The target is a lipoyl-binding domain-containing protein from Cetobacterium: MKKESFNIEDLIKILDKNKLTEINYEEPNFKITIKKPLEVASQKSVEKIMPKIEKEVKVNTKEILSNSIGRFFYKTSSGDDIISVGDQIKVGQDIGYITTIGVKNHVKATVSGEIEEICLENGGIADYGKVLLKVKSN

The starting binder is a nanobody of 118 residues: QVQLVESGGGLVQAGGSLRLSCAASGFTLSNEFVAWFRRAPGKEREFVAAINYRTGPRFYTDSVKGRFTISRDHAKNTVSLQMNSLRPEDTAVYYCATEGRYTGKQYWGQGTRVTVSA

The site is a patch of strands and loops where the target's hydrophobic I69, I101, V103 and I125 lie near its charged R71 and D127. The binder's F33, F37, A97, Q106 and W108 surround target I101, its CDR2 loop meets D127, and E99 in its CDR3 forms a salt bridge with R71. Residues are numbered sequentially along each chain, without an antibody numbering scheme. All structures and binding outcomes described here are computed rather than measured.

Modeling suggests that with P57S the binder gains affinity for the target. Proline and serine both rest against target D127 from this CDR2 position, so the contacts alone do not explain the gain. Removing the proline ring may let the loop settle more comfortably. The edit is carried forward.

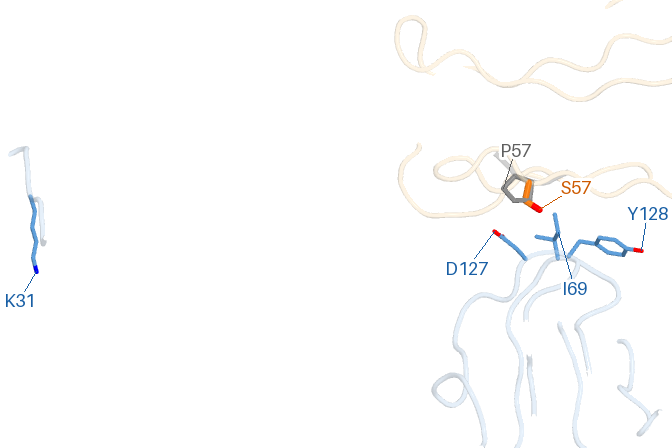
P57S near target I69, D127 and Y128, with the old side chain in gray, the new one in orange and target residues in blue. These views use one predicted model apiece and draw its polar contacts as dashes; a bond that most other predictions lack is treated as absent in the text.

Predicted binding after R101T improves, and this variant becomes the running best. The CDR3 residue keeps its backbone hydrogen bond to target R71 and now also lies against target I125. The added packing may help, as may the removal of a positive charge from beside R71.

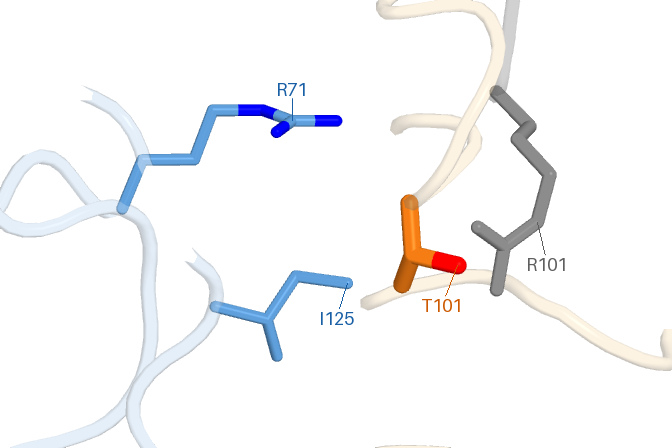
R101T beside target R71 and I125, with the old binder laid onto the new pose.

Introducing I51F/T101S greatly decreases the predicted affinity. Binder residue 51 loses its marginal contact with target I69, while the serine gives up both the bond to target R71 and the packing against I125. Contacts also rearrange elsewhere: binder E32 reaches I125, and S57 hydrogen bonds to target D127 instead of the backbone of target Y128, its partner in the running best. Either edit could be responsible, and neither is kept.

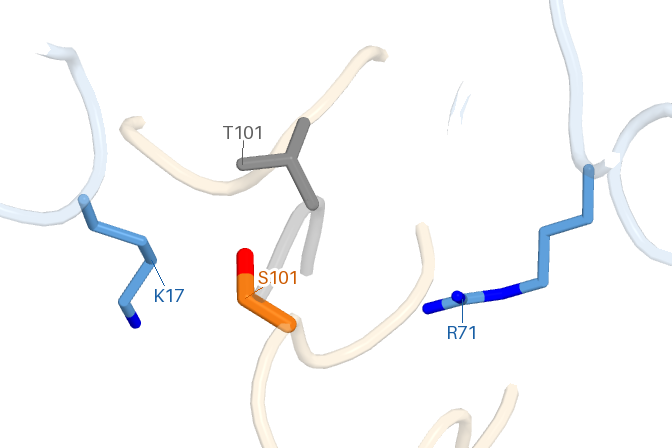
T101S with target K17 and R71, the old binder superimposed on the new pose.

For the N52Y/T55V variant, modeled binding deteriorates sharply. Binder N52 and T55 each donate a hydrogen bond to target D127, whereas the tyrosine only leans on it and the valine scarcely reaches it. Binder S57 loses its hold on target D127 and Y128 as well. The carboxylate seems to need compact donors around it, although the two edits are not separated.

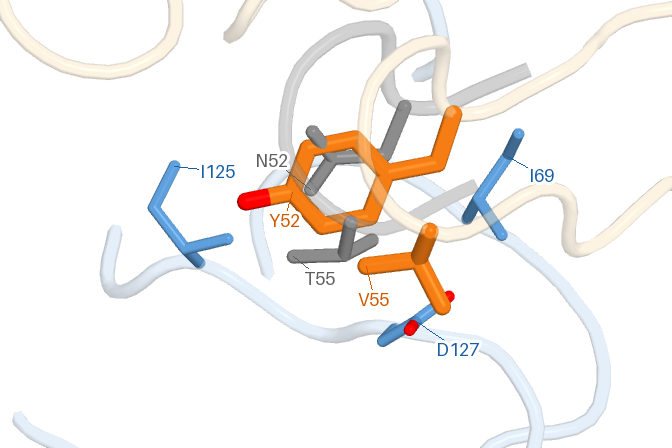
N52Y/T55V near target I69, I125 and D127.

Against the target, the T55R/E99F variant is predicted to perform far worse than the running best. It removes the threonine that bonds to target D127 and the glutamate that pairs with target R71 and contacts I101. The variant cannot be placed reliably on the target, so its new contacts are unknown, but the loss of polar anchors at both charged residues is a plausible cause.

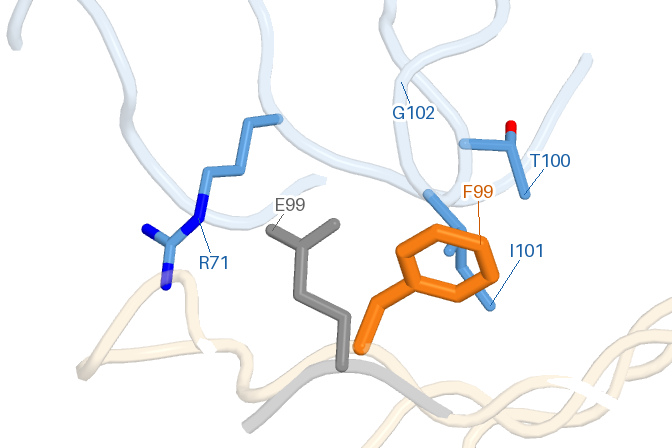
E99F among target R71, T100, I101 and G102, with the variant laid onto the earlier design's pose.

Modeling suggests that with S57E the binder loses much of its affinity. The serine sits against target D127 and bonds to the backbone of Y128, while the glutamate variant has no dependable pose. A longer, negatively charged side chain probably crowds this spot and repels the aspartate.

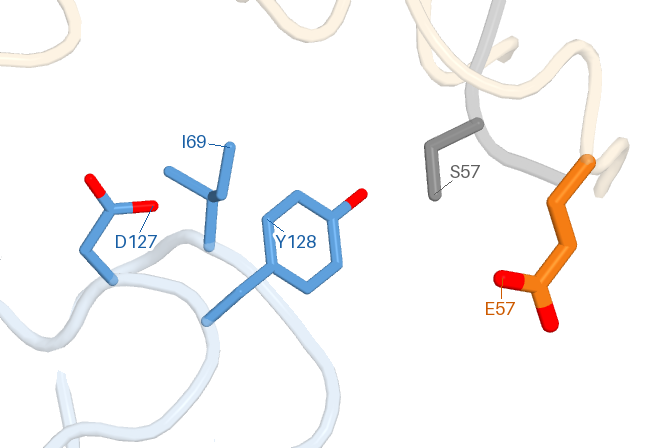
S57E beside target I69, D127 and Y128.

Computed binding after F59R deteriorates. In CDR2, the phenylalanine lies across target N67, S68, I69 and Y128. Arginine keeps those neighbors and adds a hydrogen bond to the backbone of N67, so no missing contact explains the result. An aromatic ring may simply cover this surface better than a flexible, charged chain that is costly to take out of water.

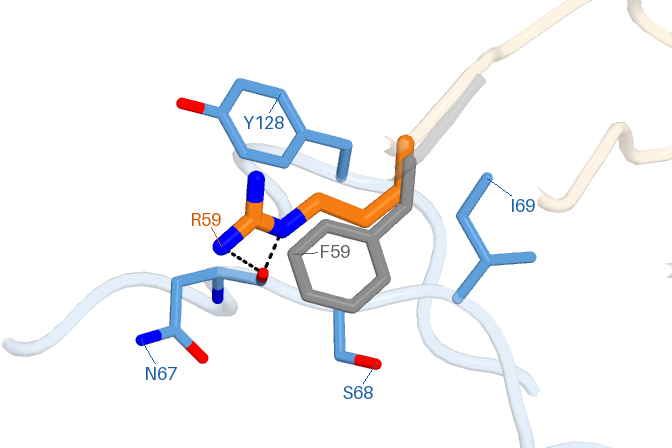
F59R against target N67, S68, I69 and Y128.

Introducing T101F/G104D leaves the predicted affinity about unchanged, and the running best stays. Phenylalanine preserves the threonine's backbone bond to target R71 and its packing against I125, which suggests room for a larger side chain. Binder residue 104 loses a glancing contact with R71, and W108 comes away from target I101, without evident net cost.

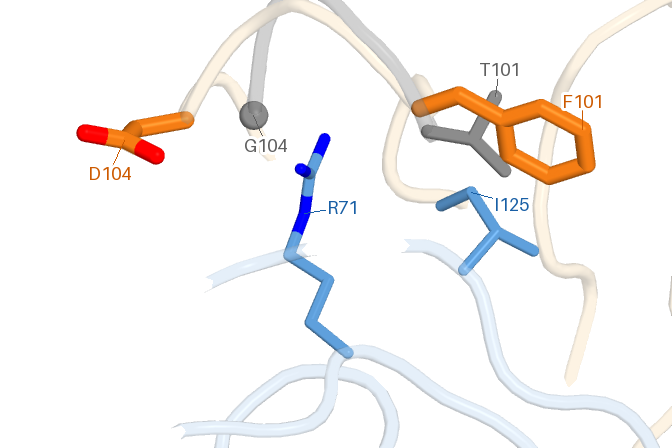
T101F/G104D near target R71 and I125, with the old binder laid onto the new pose.

For the I51R variant, binding is expected to deteriorate greatly. The isoleucine only grazes target I69 and the arginine makes no lasting contact, so the interface offers little explanation. In nanobodies this residue usually points into the core beneath CDR2, where a charge could disturb the support of the loop.

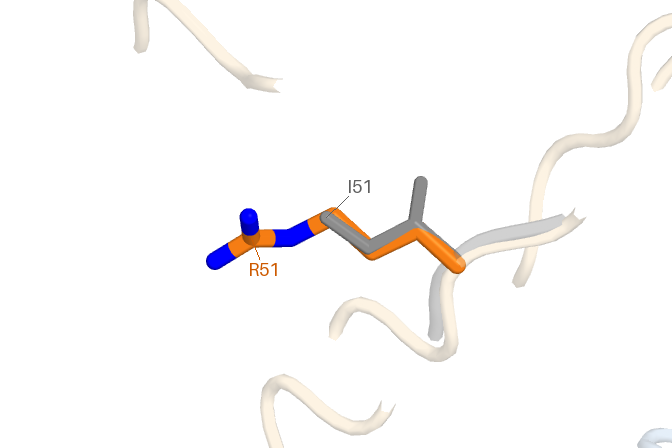
I51R with the old binder laid onto the new pose and no target residue near enough to draw.

The I51P variant performs far worse in the model than the running best. Only the faint contact with target I69 is directly at stake, yet no reliable pose emerges. Proline lacks a backbone hydrogen bond donor and fits strands poorly. Together with the arginine and phenylalanine variants, this suggests a structural role for binder I51.

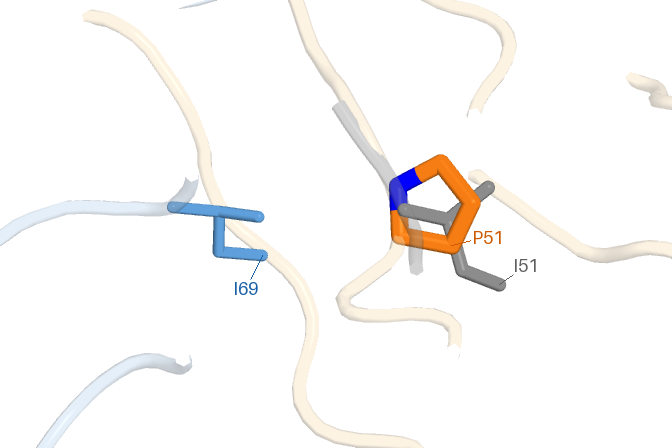
I51P near target I69, with the variant superimposed on the earlier design's pose.

Modeling suggests that with N52R/T98L the binder loses affinity. The arginine replaces the asparagine's hydrogen bond to target D127 with a salt bridge and reaches target I125, while residue 98 stays at the fringe of target I101. However, binder G100 loses its backbone bond to target R71, and W108 its contact with I101. These losses may outweigh the new charge pair, and either edit could cause them.

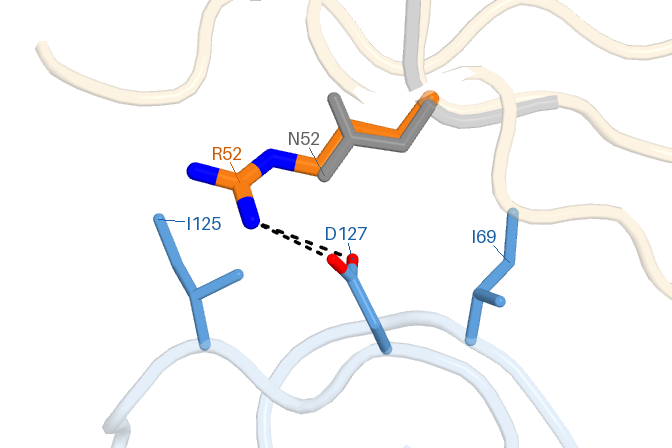
N52R beside target I69, I125 and D127.

Predicted binding after S57A weakens. Alanine still touches target D127 but has no hydroxyl to offer the backbone of Y128. The pose shifts, and in CDR3 binder E99 and T101 stop packing against target I101 and I125, respectively, while G100 loses its bond to R71. The serine's hydrogen bond may therefore help to hold this particular orientation.

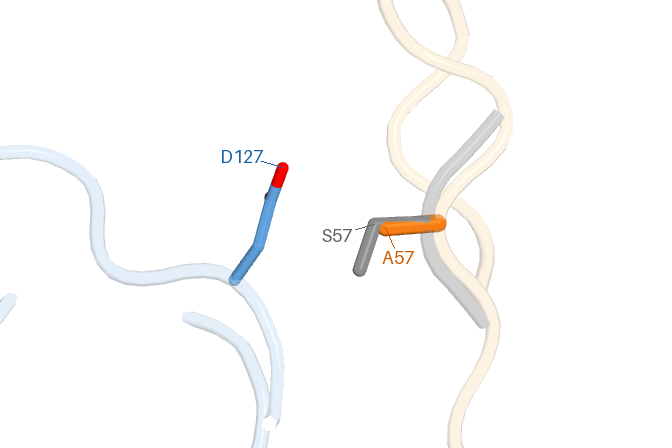
S57A beside target D127, with the old binder laid onto the new pose.

Introducing A97D/Y102I sharply lowers the computed affinity. In the running best, binder A97 rests on target I101 and Y102 on target I125; the variant has no trustworthy pose. An aspartate would be poorly solvated against an isoleucine, but losing the tyrosine ring may also contribute.

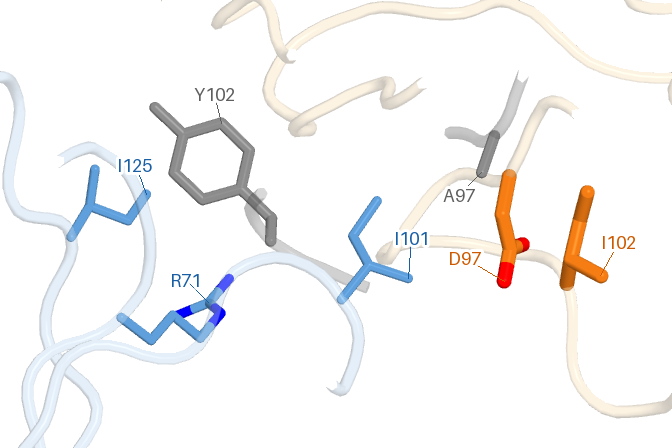
A97D/Y102I near target R71, I101 and I125.

For the F33I/R58T variant, predicted binding improves, and both edits are carried forward. In CDR1, the isoleucine keeps the ring's contacts with target I69, I101 and I125 but not G70, while binder residue 58 remains peripheral. Binder G26 and T28 gain backbone hydrogen bonds to target N7 and K13, extending the interface to a helix. In exchange, binder E32 approaches the like charge of target E9, S57 loses its bond to Y128, and A97 and E99 leave I101. The smaller residue 33 may permit this rearrangement, but neither edit is tested alone.

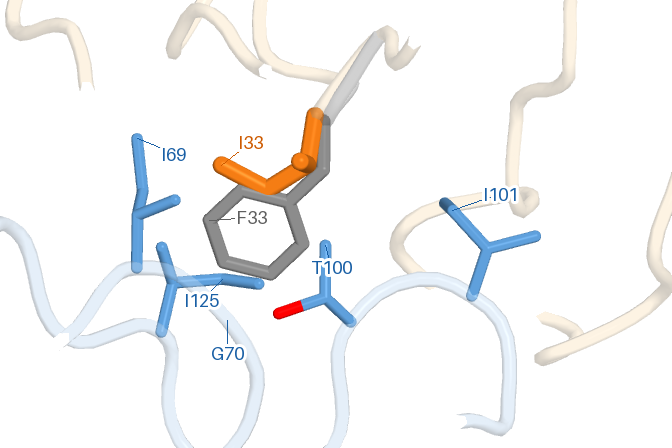
F33I among target I69, G70, I101 and I125, with the old binder laid onto the new pose.

Against the target, the E99I variant is predicted to perform far worse than the new running best. Isoleucine cannot replace the glutamate's salt bridge with target R71, and the binder no longer finds a well-defined pose. This single edit points to the charge pair as an anchor, consistent with the earlier variant containing E99F.

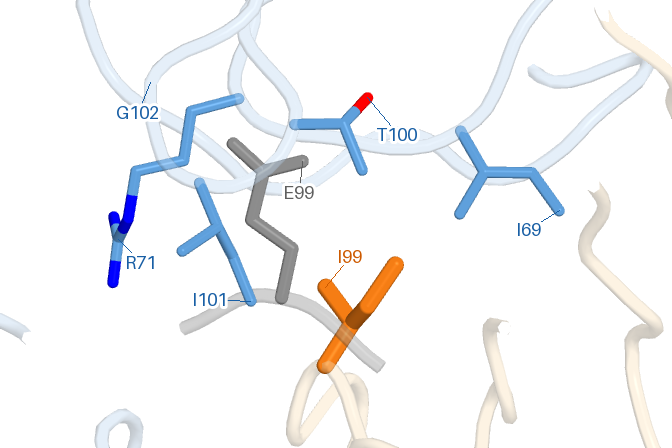
E99I near target I69, R71, T100 and I101.

Modeling suggests that with S30Y the binder roughly retains its affinity. The serine in CDR1 hydrogen bonds to target K13, whereas the tyrosine lies along target K13 and K17. Contact between the ring and the lysine chains appears to offset the lost bond. The running best keeps its serine.

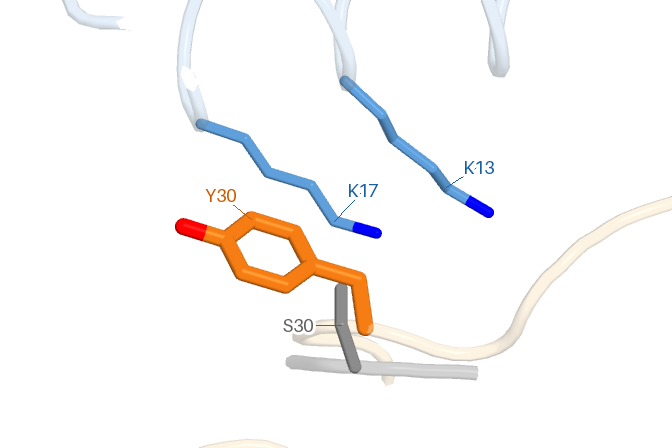
S30Y beside target K13 and K17.

Computed binding after S57G remains comparable, and the edit is not adopted. The serine's packing against target D127 gives way to faint contacts with I69 and D127. This tolerance, unlike the response to alanine, may arise because the bond to target Y128 is already absent from the running best, or because glycine lets the loop adjust.

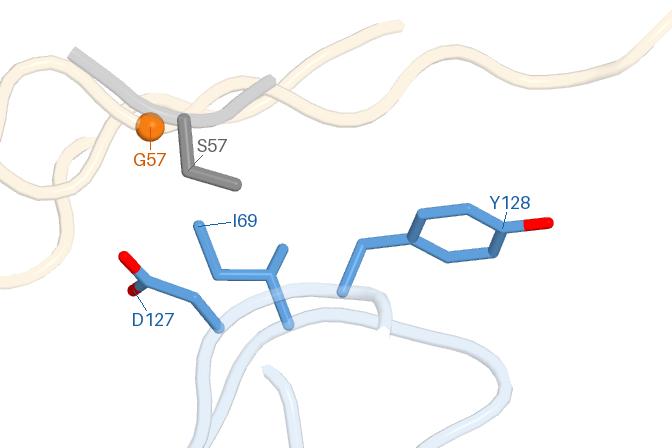
S57G near target I69, D127 and Y128.

Introducing T101L/Y102R greatly decreases the predicted affinity. Leucine keeps the backbone bond to target R71 and touches I125, but loses the threonine's bond to E9. The tyrosine bonds to target E9 and D16 and lies against E9 and I12, whereas the arginine merely brushes R71. Binder G26 and T28 also lose their bonds to target N7 and K13, although A97 and E99 return to I101 and E32 moves away from E9. Release of the helix is a likely cause, though the share of each edit is unknown.

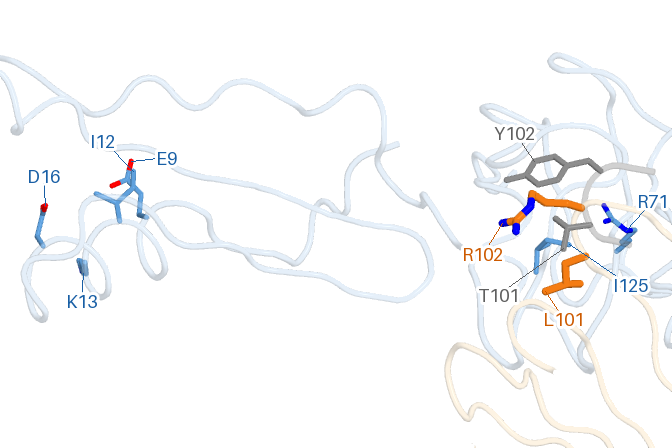
T101L/Y102R with target E9, I12, D16, R71 and I125.

The best design overall carries F33I/P57S/R58T/R101T, has a confidently modeled interface and is predicted to bind far better than the start: QVQLVESGGGLVQAGGSLRLSCAASGFTLSNEIVAWFRRAPGKEREFVAAINYRTGSTFYTDSVKGRFTISRDHAKNTVSLQMNSLRPEDTAVYYCATEGTYTGKQYWGQGTRVTVSA

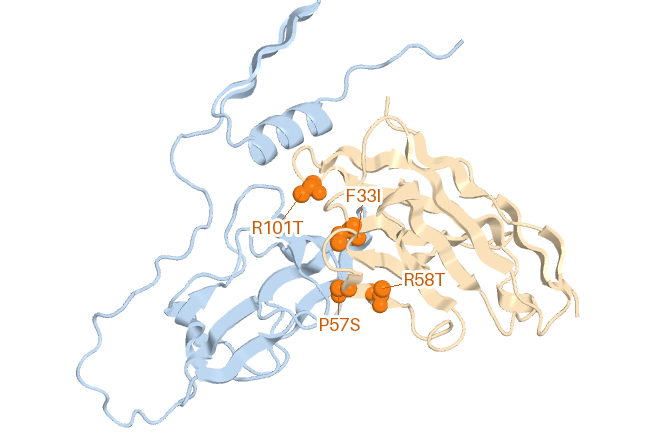
The final complex, with the target in pale blue, the binder in pale orange and side chains that differ from the start as orange spheres.

The predictions favor a binder that covers the target's hydrophobic patch while satisfying the charges beside it. Target R71 calls for glutamate at binder position 99, supported by backbone bonds from CDR3. Target D127 is best served by compact hydrogen bond donors at 52 and 55, with serine at 57, where glycine is also tolerated in the final background. Hydrophobic cover comes from binder I33, F37 and W108 around target I101, from F47 on target T100, and from an aromatic residue at 59 over target N67 to I69 and Y128. The best design also engages the target's helix from E9 to D16, through CDR1 and binder T101, Y102 and T103.

The predictions disfavor replacing binder I51, despite its minimal contact, as well as a hydrophobic residue at 99, glutamate, proline or alanine at 57, and arginine at 59 or 101. Paired edits suggest, less firmly, avoiding bulky residues at 52, an acid at 97 and the loss of the tyrosine at 102.